The starting design is a 69-residue helical minibinder that has no well-defined position on its target, an NADPH-dependent FMN reductase from Eubacteriales. All structures and outcomes here are computed, and none is measured.

Target sequence: MNILKAIEMRKSVRSYTEERIEEEKLKAMIRAGNLAPVFGRFHITVIENQDLLREINDITLDMMKHSGNGFMENQAAIEGYQPLYGAGVMFVLSVPGGNDEHGFQMANAACAAENMIVEATELGLGSCFIMGPMIAFSKDEVAEKAQIPEGDVPLVGILAGYPAQPLSVNERREPDNVTWLK

Starting binder: EESIKELAKEIRKLLAFLSGFFPPSSVEKFIEAFRNSKTPEDYPEVLKELKKFASKFLEFLWKFDFFDN

Here is the predicted structure of the unmutated complex.
């Protein structure tokens, strides 16, 4: 698959099969993330442990149910809703805590995440960029089990797995948002 | 006294979480409110306002997670 085709087929996938991702594909995604432009550092945690993924999913769901926020509570009450969508792998991108007056930490994580997402699509995987479930890592026991580096803040999660439905070209309407100075 | 320590800890955890998404200047009013709290009675109000801010931000993140294509 060429690079533009992978970008055209990239969608947020929210339903996955139970098929295990080959280690070589996970390594390719890691390499893609580490080739993104970076100012400073970030860390990639790969969670393939199914018990830990279920624990993070269930803690996230419980935090939504007891959030005191009507939107999150209503979403959590939807029958069958799973915050991690049943994905077999989650990559957690974490950054040093502390002052980031220029937004470099989020830019680092987002650039790495998009490289990994495009590579996942090229490999025939589905993926999903998530941010909400990172709140589960505010619980010390979750952060310790996932071995999040001390002092890091988890900013971005990337779910990955084989998509439950075949991927197709994204039919998103082209925006009118380009100025071209010739 | 023990509940006071738990409230202070919860405020610190929320500030740490938000620091990953915002520059310090964006949360400075909460940091100053917490630092300037002179009695344990101030902590519930600081935590309430901080939770309200975090809740609106988390709702935005969840809308992105749920509705992004």
């Amino acid at each position: 698959m060429n690079i533009l085709k992978a970008i055209e087929m990239r969608k947020s996938v929210r339903s996955y099969t139970e098929e295990r991702i080959e280690e070589e594909k996970l390594k390719a995604m890691i390499r893609a993330g580490n080739l993104a432009p970076v100012f400073g550092r970030f860390h990639i945690t790969v969670i393939e442990n199914q018990d830990l993924l279920r624990e993070i999913n269930d803690i996230t769901l419980d935090m939504m149910k007891h959030s005191g926020n009507g939107f999150m509570e209503n979403q959590a009450a939807i029958e069958g809703y799973q915050p991690l969508y049943g994905a077999g792998v989650m990559f957690v991108l974490s950054v040093p805590g502390g002052n980031d007056e220029h937004g470099f930490q989020m830019a680092n994580a987002a650039c790495a995440a998009e490289n990994m997402i495009v590579e996942a699509t090229e490999l025939g995987l589905g993926s999903c960029f998530i941010m909400g479930p990172m709140i589960a890592f505010s619980k010390d026991e979750v952060a310790e089990k996932a071995q999040i580096p001390e002092g890091d803040v988890p900013l971005v999660g990337i779910l990955a797995g084989y998509p439950a439905q075949p991927l197709s070209v994204n039919e998103r309407r082209e925006p009118d948002n380009v100025t071209w100075l010739k | 006294e023990e509940s006071i320590k738990e409230l202070a800890k919860e405020i610190r955890k929320l500030l740490a979480f938000l620091s990953g998404f915002f520059p310090p200047s964006s949360v400075e009013k909460f940091i100053e409110a917490f630092r300037n709290s002179k009695t344990p009675e101030d902590y519930p109000e600081v935590l309430k306002e901080l939770k309200k801010f975090a809740s609106k931000f988390l709702e935005f993140l969840w809308k992105f997670d749920f509705f992004d294509n």

## Variant 1

What happens when two binder aspartates become asparagines, D65N in helix 3 and D68N in the following loop?

Result: Predicted binding is about the same. Removing the charges leaves the binder unplaced, so the start remains the working design.

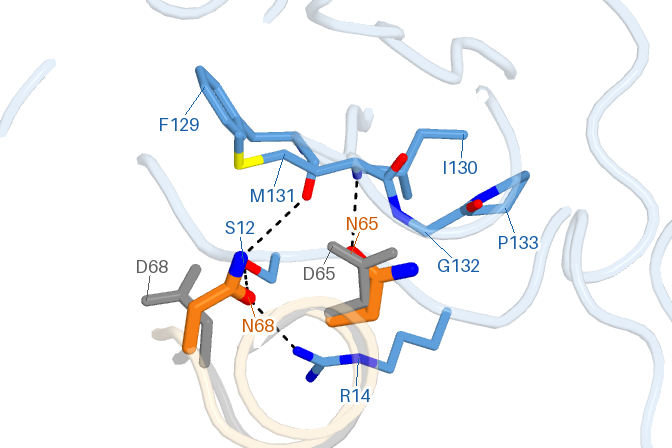
D65N and D68N with target S12, R14 and F129 to P133; old side chains are gray, new ones orange and target residues blue. Each close-up shows one of several predicted models, with close polar atoms joined by dashes; the description keeps to bonds found in a majority of the models.

## Variant 2

What does K13M do in helix 1?

Result: The modelled interface is essentially unchanged. Neither lysine nor uncharged methionine gives a reliable pose, and K13 stays.

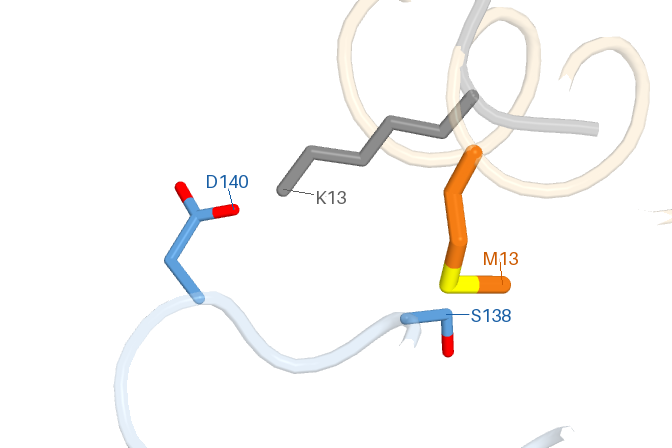
K13M with target S138 and D140.

## Variant 3

How about K13F together with F64I in helix 3?

Result: The pair is expected to make little difference. Adding one aromatic ring and removing another leaves the placement uncertain, and neither replacement is kept.

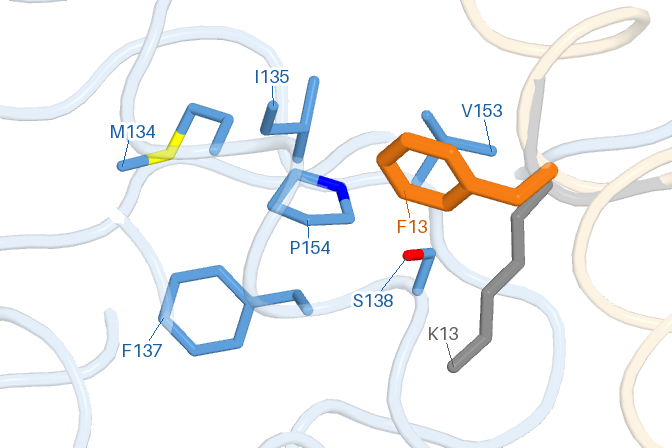
K13F with target M134, I135 and S138, the old binder laid onto the new pose.

## Variant 4

What follows from A16R in helix 1 and F67M in helix 3?

Result: The modelled interface improves. The binder now settles, with the long R16 side chain against target G151 and M67 making no lasting contact. Neither replacement can be credited alone, and both enter the working design.

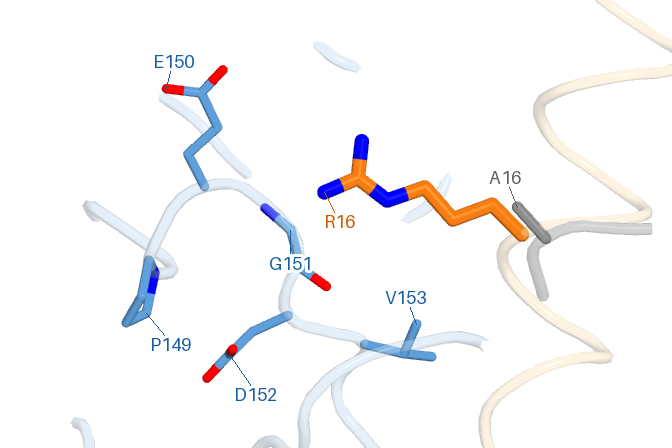
A16R with target P149 to V153.

## Variant 5

How does K63F fare in helix 3?

Result: Predicted binding is weaker. K63 lies against target F71, but with phenylalanine the pose becomes uncertain. A flexible chain may fit there better than a rigid ring, and K63 stays.

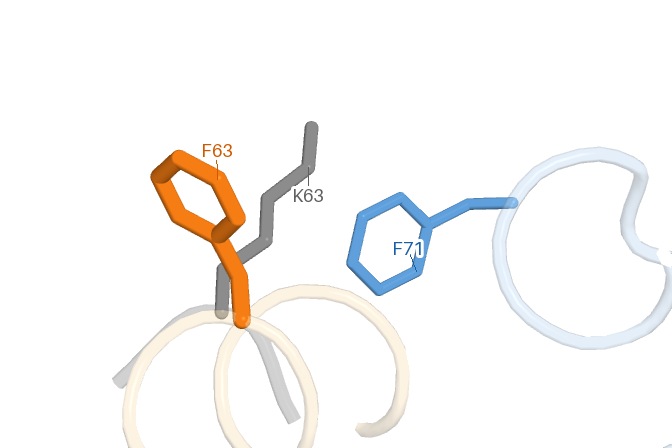
K63F with target F71.

## Variant 6

What is the effect of K13V?

Result: It is predicted to destabilize the complex. K13 forms a salt bridge with target D140, which valine cannot make, and the binder loses its defined position. This pose may depend on that charge pair, and lysine is retained.

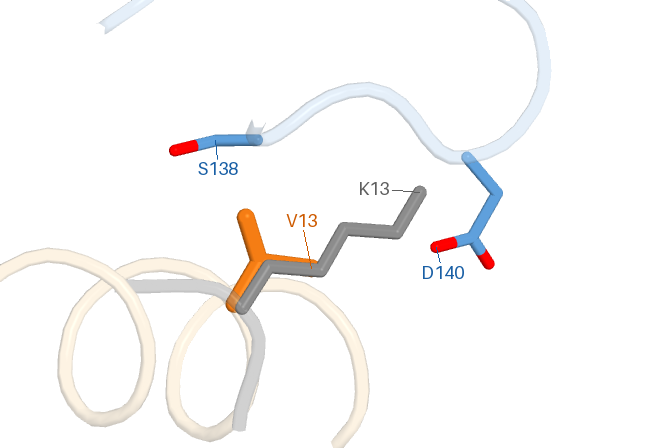
K13V with target S138 and D140.

## Variant 7

What about R16Q and F21N in helix 1, with L58M in helix 3?

Result: The modelled interface deteriorates. Beforehand, R16 touches target G151, F21 meets target M106 and L155, and L58 meets target M72 and I135; afterwards no pose is reliable. Polar asparagine plausibly suits its hydrophobic neighbors poorly, though the effects are inseparable. All three are dropped.

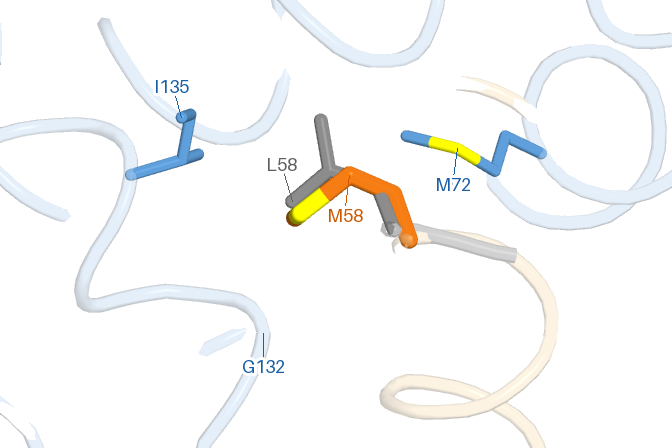
L58M with target M72, G132 and I135.

## Variant 8

How do S25T in helix 2 and E59M and D65L in helix 3 fare?

Result: Predicted binding is much weaker. The pose is lost and the set discarded. In the working design, S25 hydrogen-bonds to target E101, and E59 to target N69 while touching target F71. D65 rests on target I130 and bonds to the backbone of target M131 and G132. Methionine and leucine cannot replace those polar side chains, a likely cost.

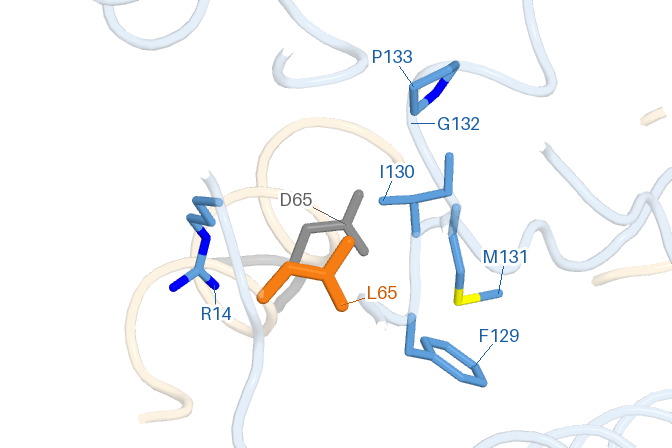
D65L with target R14 and F129 to P133.

## Variant 9

What comes of F17I and F21H in helix 1, plus P23Q in the next loop?

Result: Together they are expected to hurt. F17 covers target I135, F21 target M106 and L155, and P23 target E101, whereas the variant has no dependable placement. Smaller or more polar groups may cover the hydrophobic surface less well. None is kept.

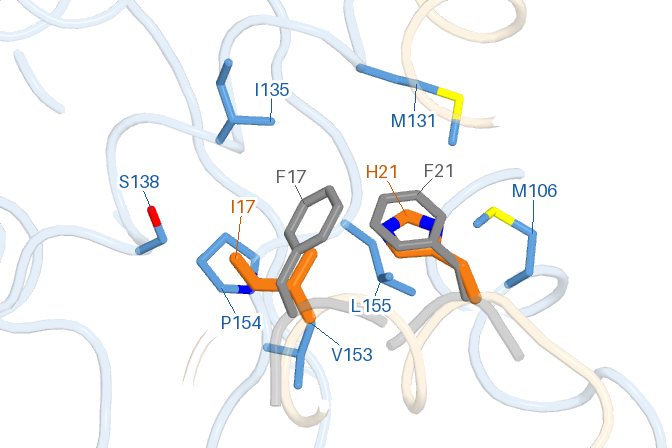
F21H and F17I with target M106, M131, I135 and L155.

## Variant 10

What does F66T do in helix 3?

Result: Predicted binding is stronger. F66 touches target F71, Q75 and Y81, while threonine keeps only Q75. Binder W62 now reaches target F71, and the backbones of binder D65 and M67 bond to target Y85 and R14, respectively, although binder D68 releases target R10 and S12. The smaller residue may let the helix seat better, and it joins the working design.

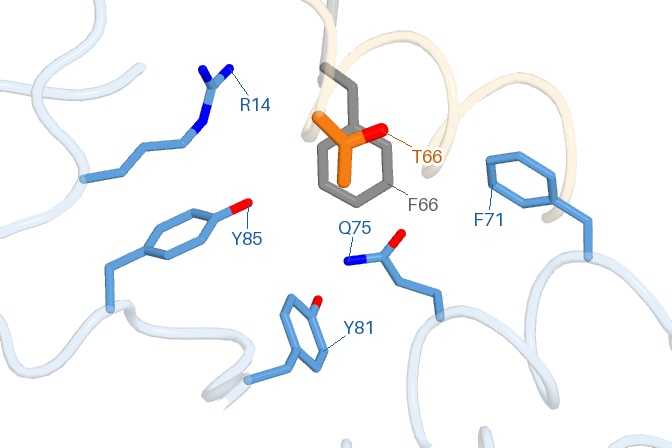
F66T with target F71, Q75 and Y81.

## Variant 11

How does K13T combine with D65L?

Result: The modelled interface deteriorates sharply. The binder's position becomes uncertain, and both are rejected. K13 only grazes target S138 and D140 by now, so the likelier cause is losing D65's hydrogen bonds to the target backbone at M131 and G132.

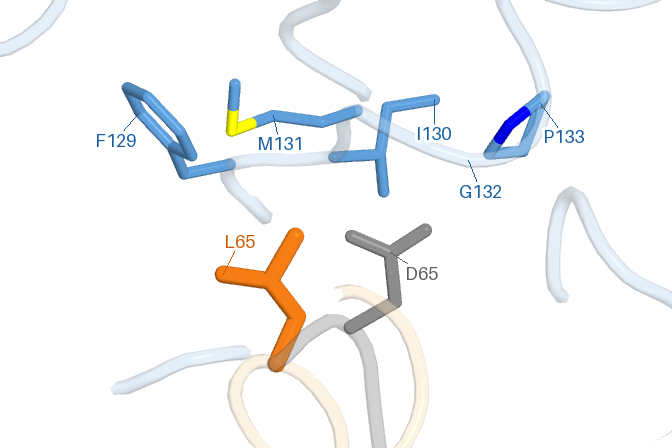
D65L with target F129 to P133.

## Variant 12

What about K13V again, with P44A and L61I in helix 3?

Result: This set is predicted to stabilize the complex. V13 nestles against target S138 and bonds to it through its backbone, as does F17, while R16 gains a salt bridge with target D140. I61 keeps target M131 but not G132, position 44 still makes no steady contact, and binder W62 loses target Y81 and P133.

Unlike in variant 6, lysine has no salt bridge to give up, which may explain the difference, though the companion replacements could matter too. All three carry forward.

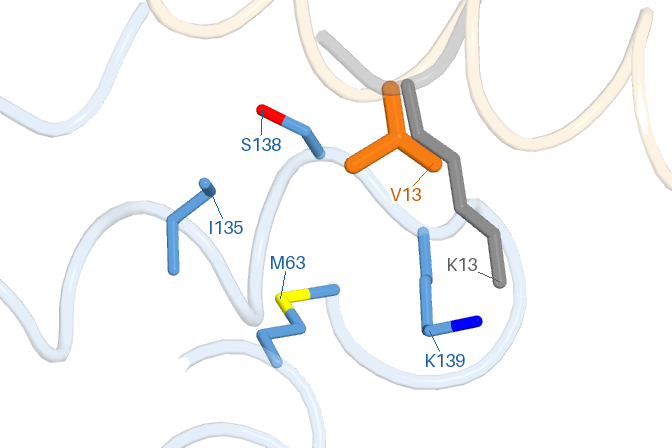
K13V with target M63, I135 and S138, the old binder laid onto the new pose.

## Variant 13

How does G20K fare in helix 1?

Result: It is expected to hurt. Glycine just brushes target V153 and L155; lysine lies against both, reaches target V95 and G97, and bonds to the backbone of target P96 and G98. However, binder V13 and R16 lose interactions with target S138, and R16's salt bridge breaks. The added bulk may shift the helix, and glycine stays.

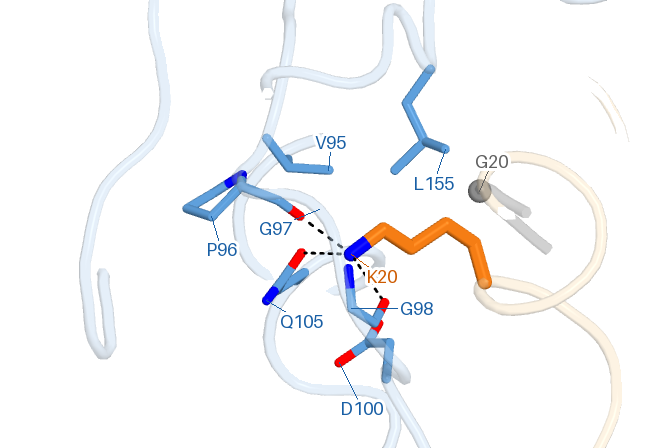
G20K with target V95 to G98 and L155.

## Variant 14

What do E10D in helix 1, E59D in helix 3 and D68A in the terminal loop do?

Result: The modelled interface improves. D68 scarcely meets target R14, whereas A68's backbone bonds to target S12 and R14. The shorter D59 gives up a hydrogen bond to target N69 and most contact with target F71, and position 10 has no steady partner either way.

Elsewhere, binder P24 and S25 gain contacts with target E101, while binder M67 loses its bond to target R14. A better-seated tail may contribute, but no replacement is isolated. All enter the working design.

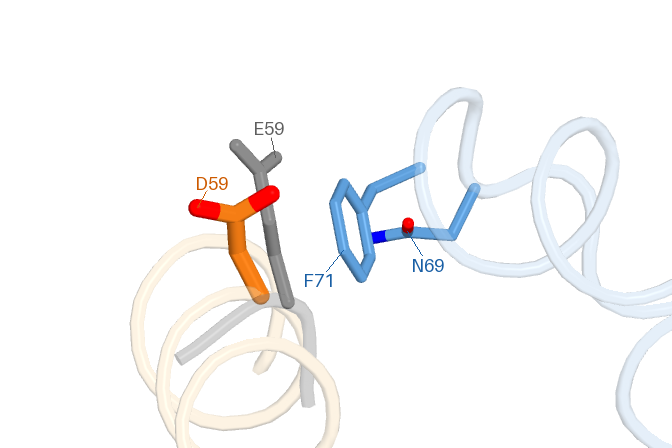
E59D with target N69 and F71.

## Variant 15

What happens with G20V in helix 1 and W62F and F64L in helix 3?

Result: Predicted binding is far weaker. V20 presses on target V153 and L155, which glycine only grazes, and F62 keeps tryptophan's partners while adding target T60 and I135. But L64 loses phenylalanine's contact with target F129 and M131, and binder V13 and F17 lose interactions with target S138. Losing the ring at 64 and crowding at 20 are both plausible causes. The set is dropped.

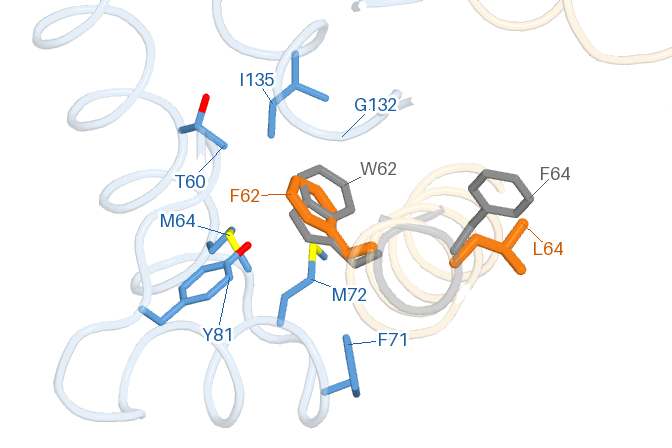
W62F and F64L with target M64, F71, M72 and I135.

## Variant 16

How do R16Y and F17I in helix 1 fare with P24F in helix 2?

Result: They are predicted to destabilize the complex greatly. Y16 contacts target F137, S138 and P154 but cannot keep arginine's salt bridge to target D140. I17 retains target I135 while losing M134 and S138, and F24 trades target E101 for G98, N99 and D100. The new contacts apparently fail to offset the losses, and none of the replacements is kept.

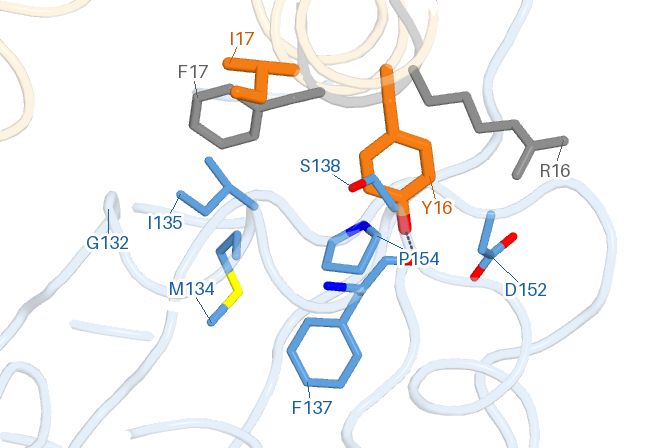
R16Y and F17I with target M134, I135, F137 and S138.

## The overall best

Variant 14 is the best design, with a confidently modelled interface and far stronger predicted binding than the start. It carries E10D, K13V, A16R, P44A, E59D, L61I, F66T, F67M and D68A.

Final binder: EESIKELAKDIRVLLRFLSGFFPPSSVEKFIEAFRNSKTPEDYAEVLKELKKFASKFLDFIWKFDTMAN

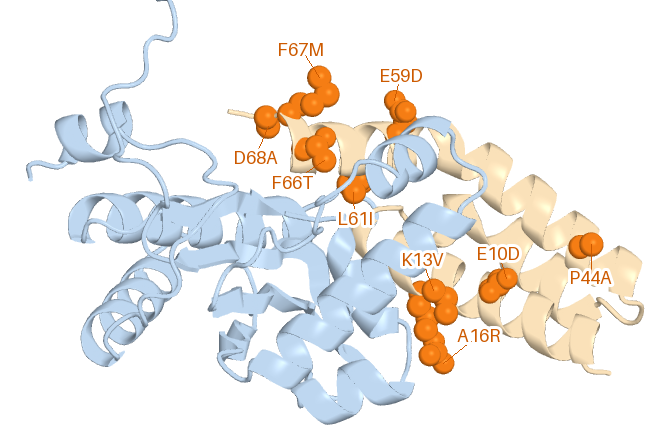
The whole final complex, with the target pale blue, the binder pale orange and side chains that differ from the start as orange spheres.

## What the target wants

The predictions favor aromatic side chains over the target's hydrophobic surface: binder F17 on M134 and I135, F21 on M106, M131 and L155, W62 on M64, F71 and M72, and F64 on F129 and M131. They also favor polar anchors, with binder R16 paired to target D140, S25 bonded to target E101, and D65 bonded to the target backbone at M131 and G132. Most of this evidence comes from combined replacements.

Single replacements support glycine over lysine at binder position 20, lysine over phenylalanine at 63, and threonine over phenylalanine at 66. Compact V13 and A68 fit the final pose, making backbone bonds to the target.

The models argue against leucine at 65, shrinking the aromatic residues, and adding bulk that gains local contacts while loosening helix 1 from target S138 and D140.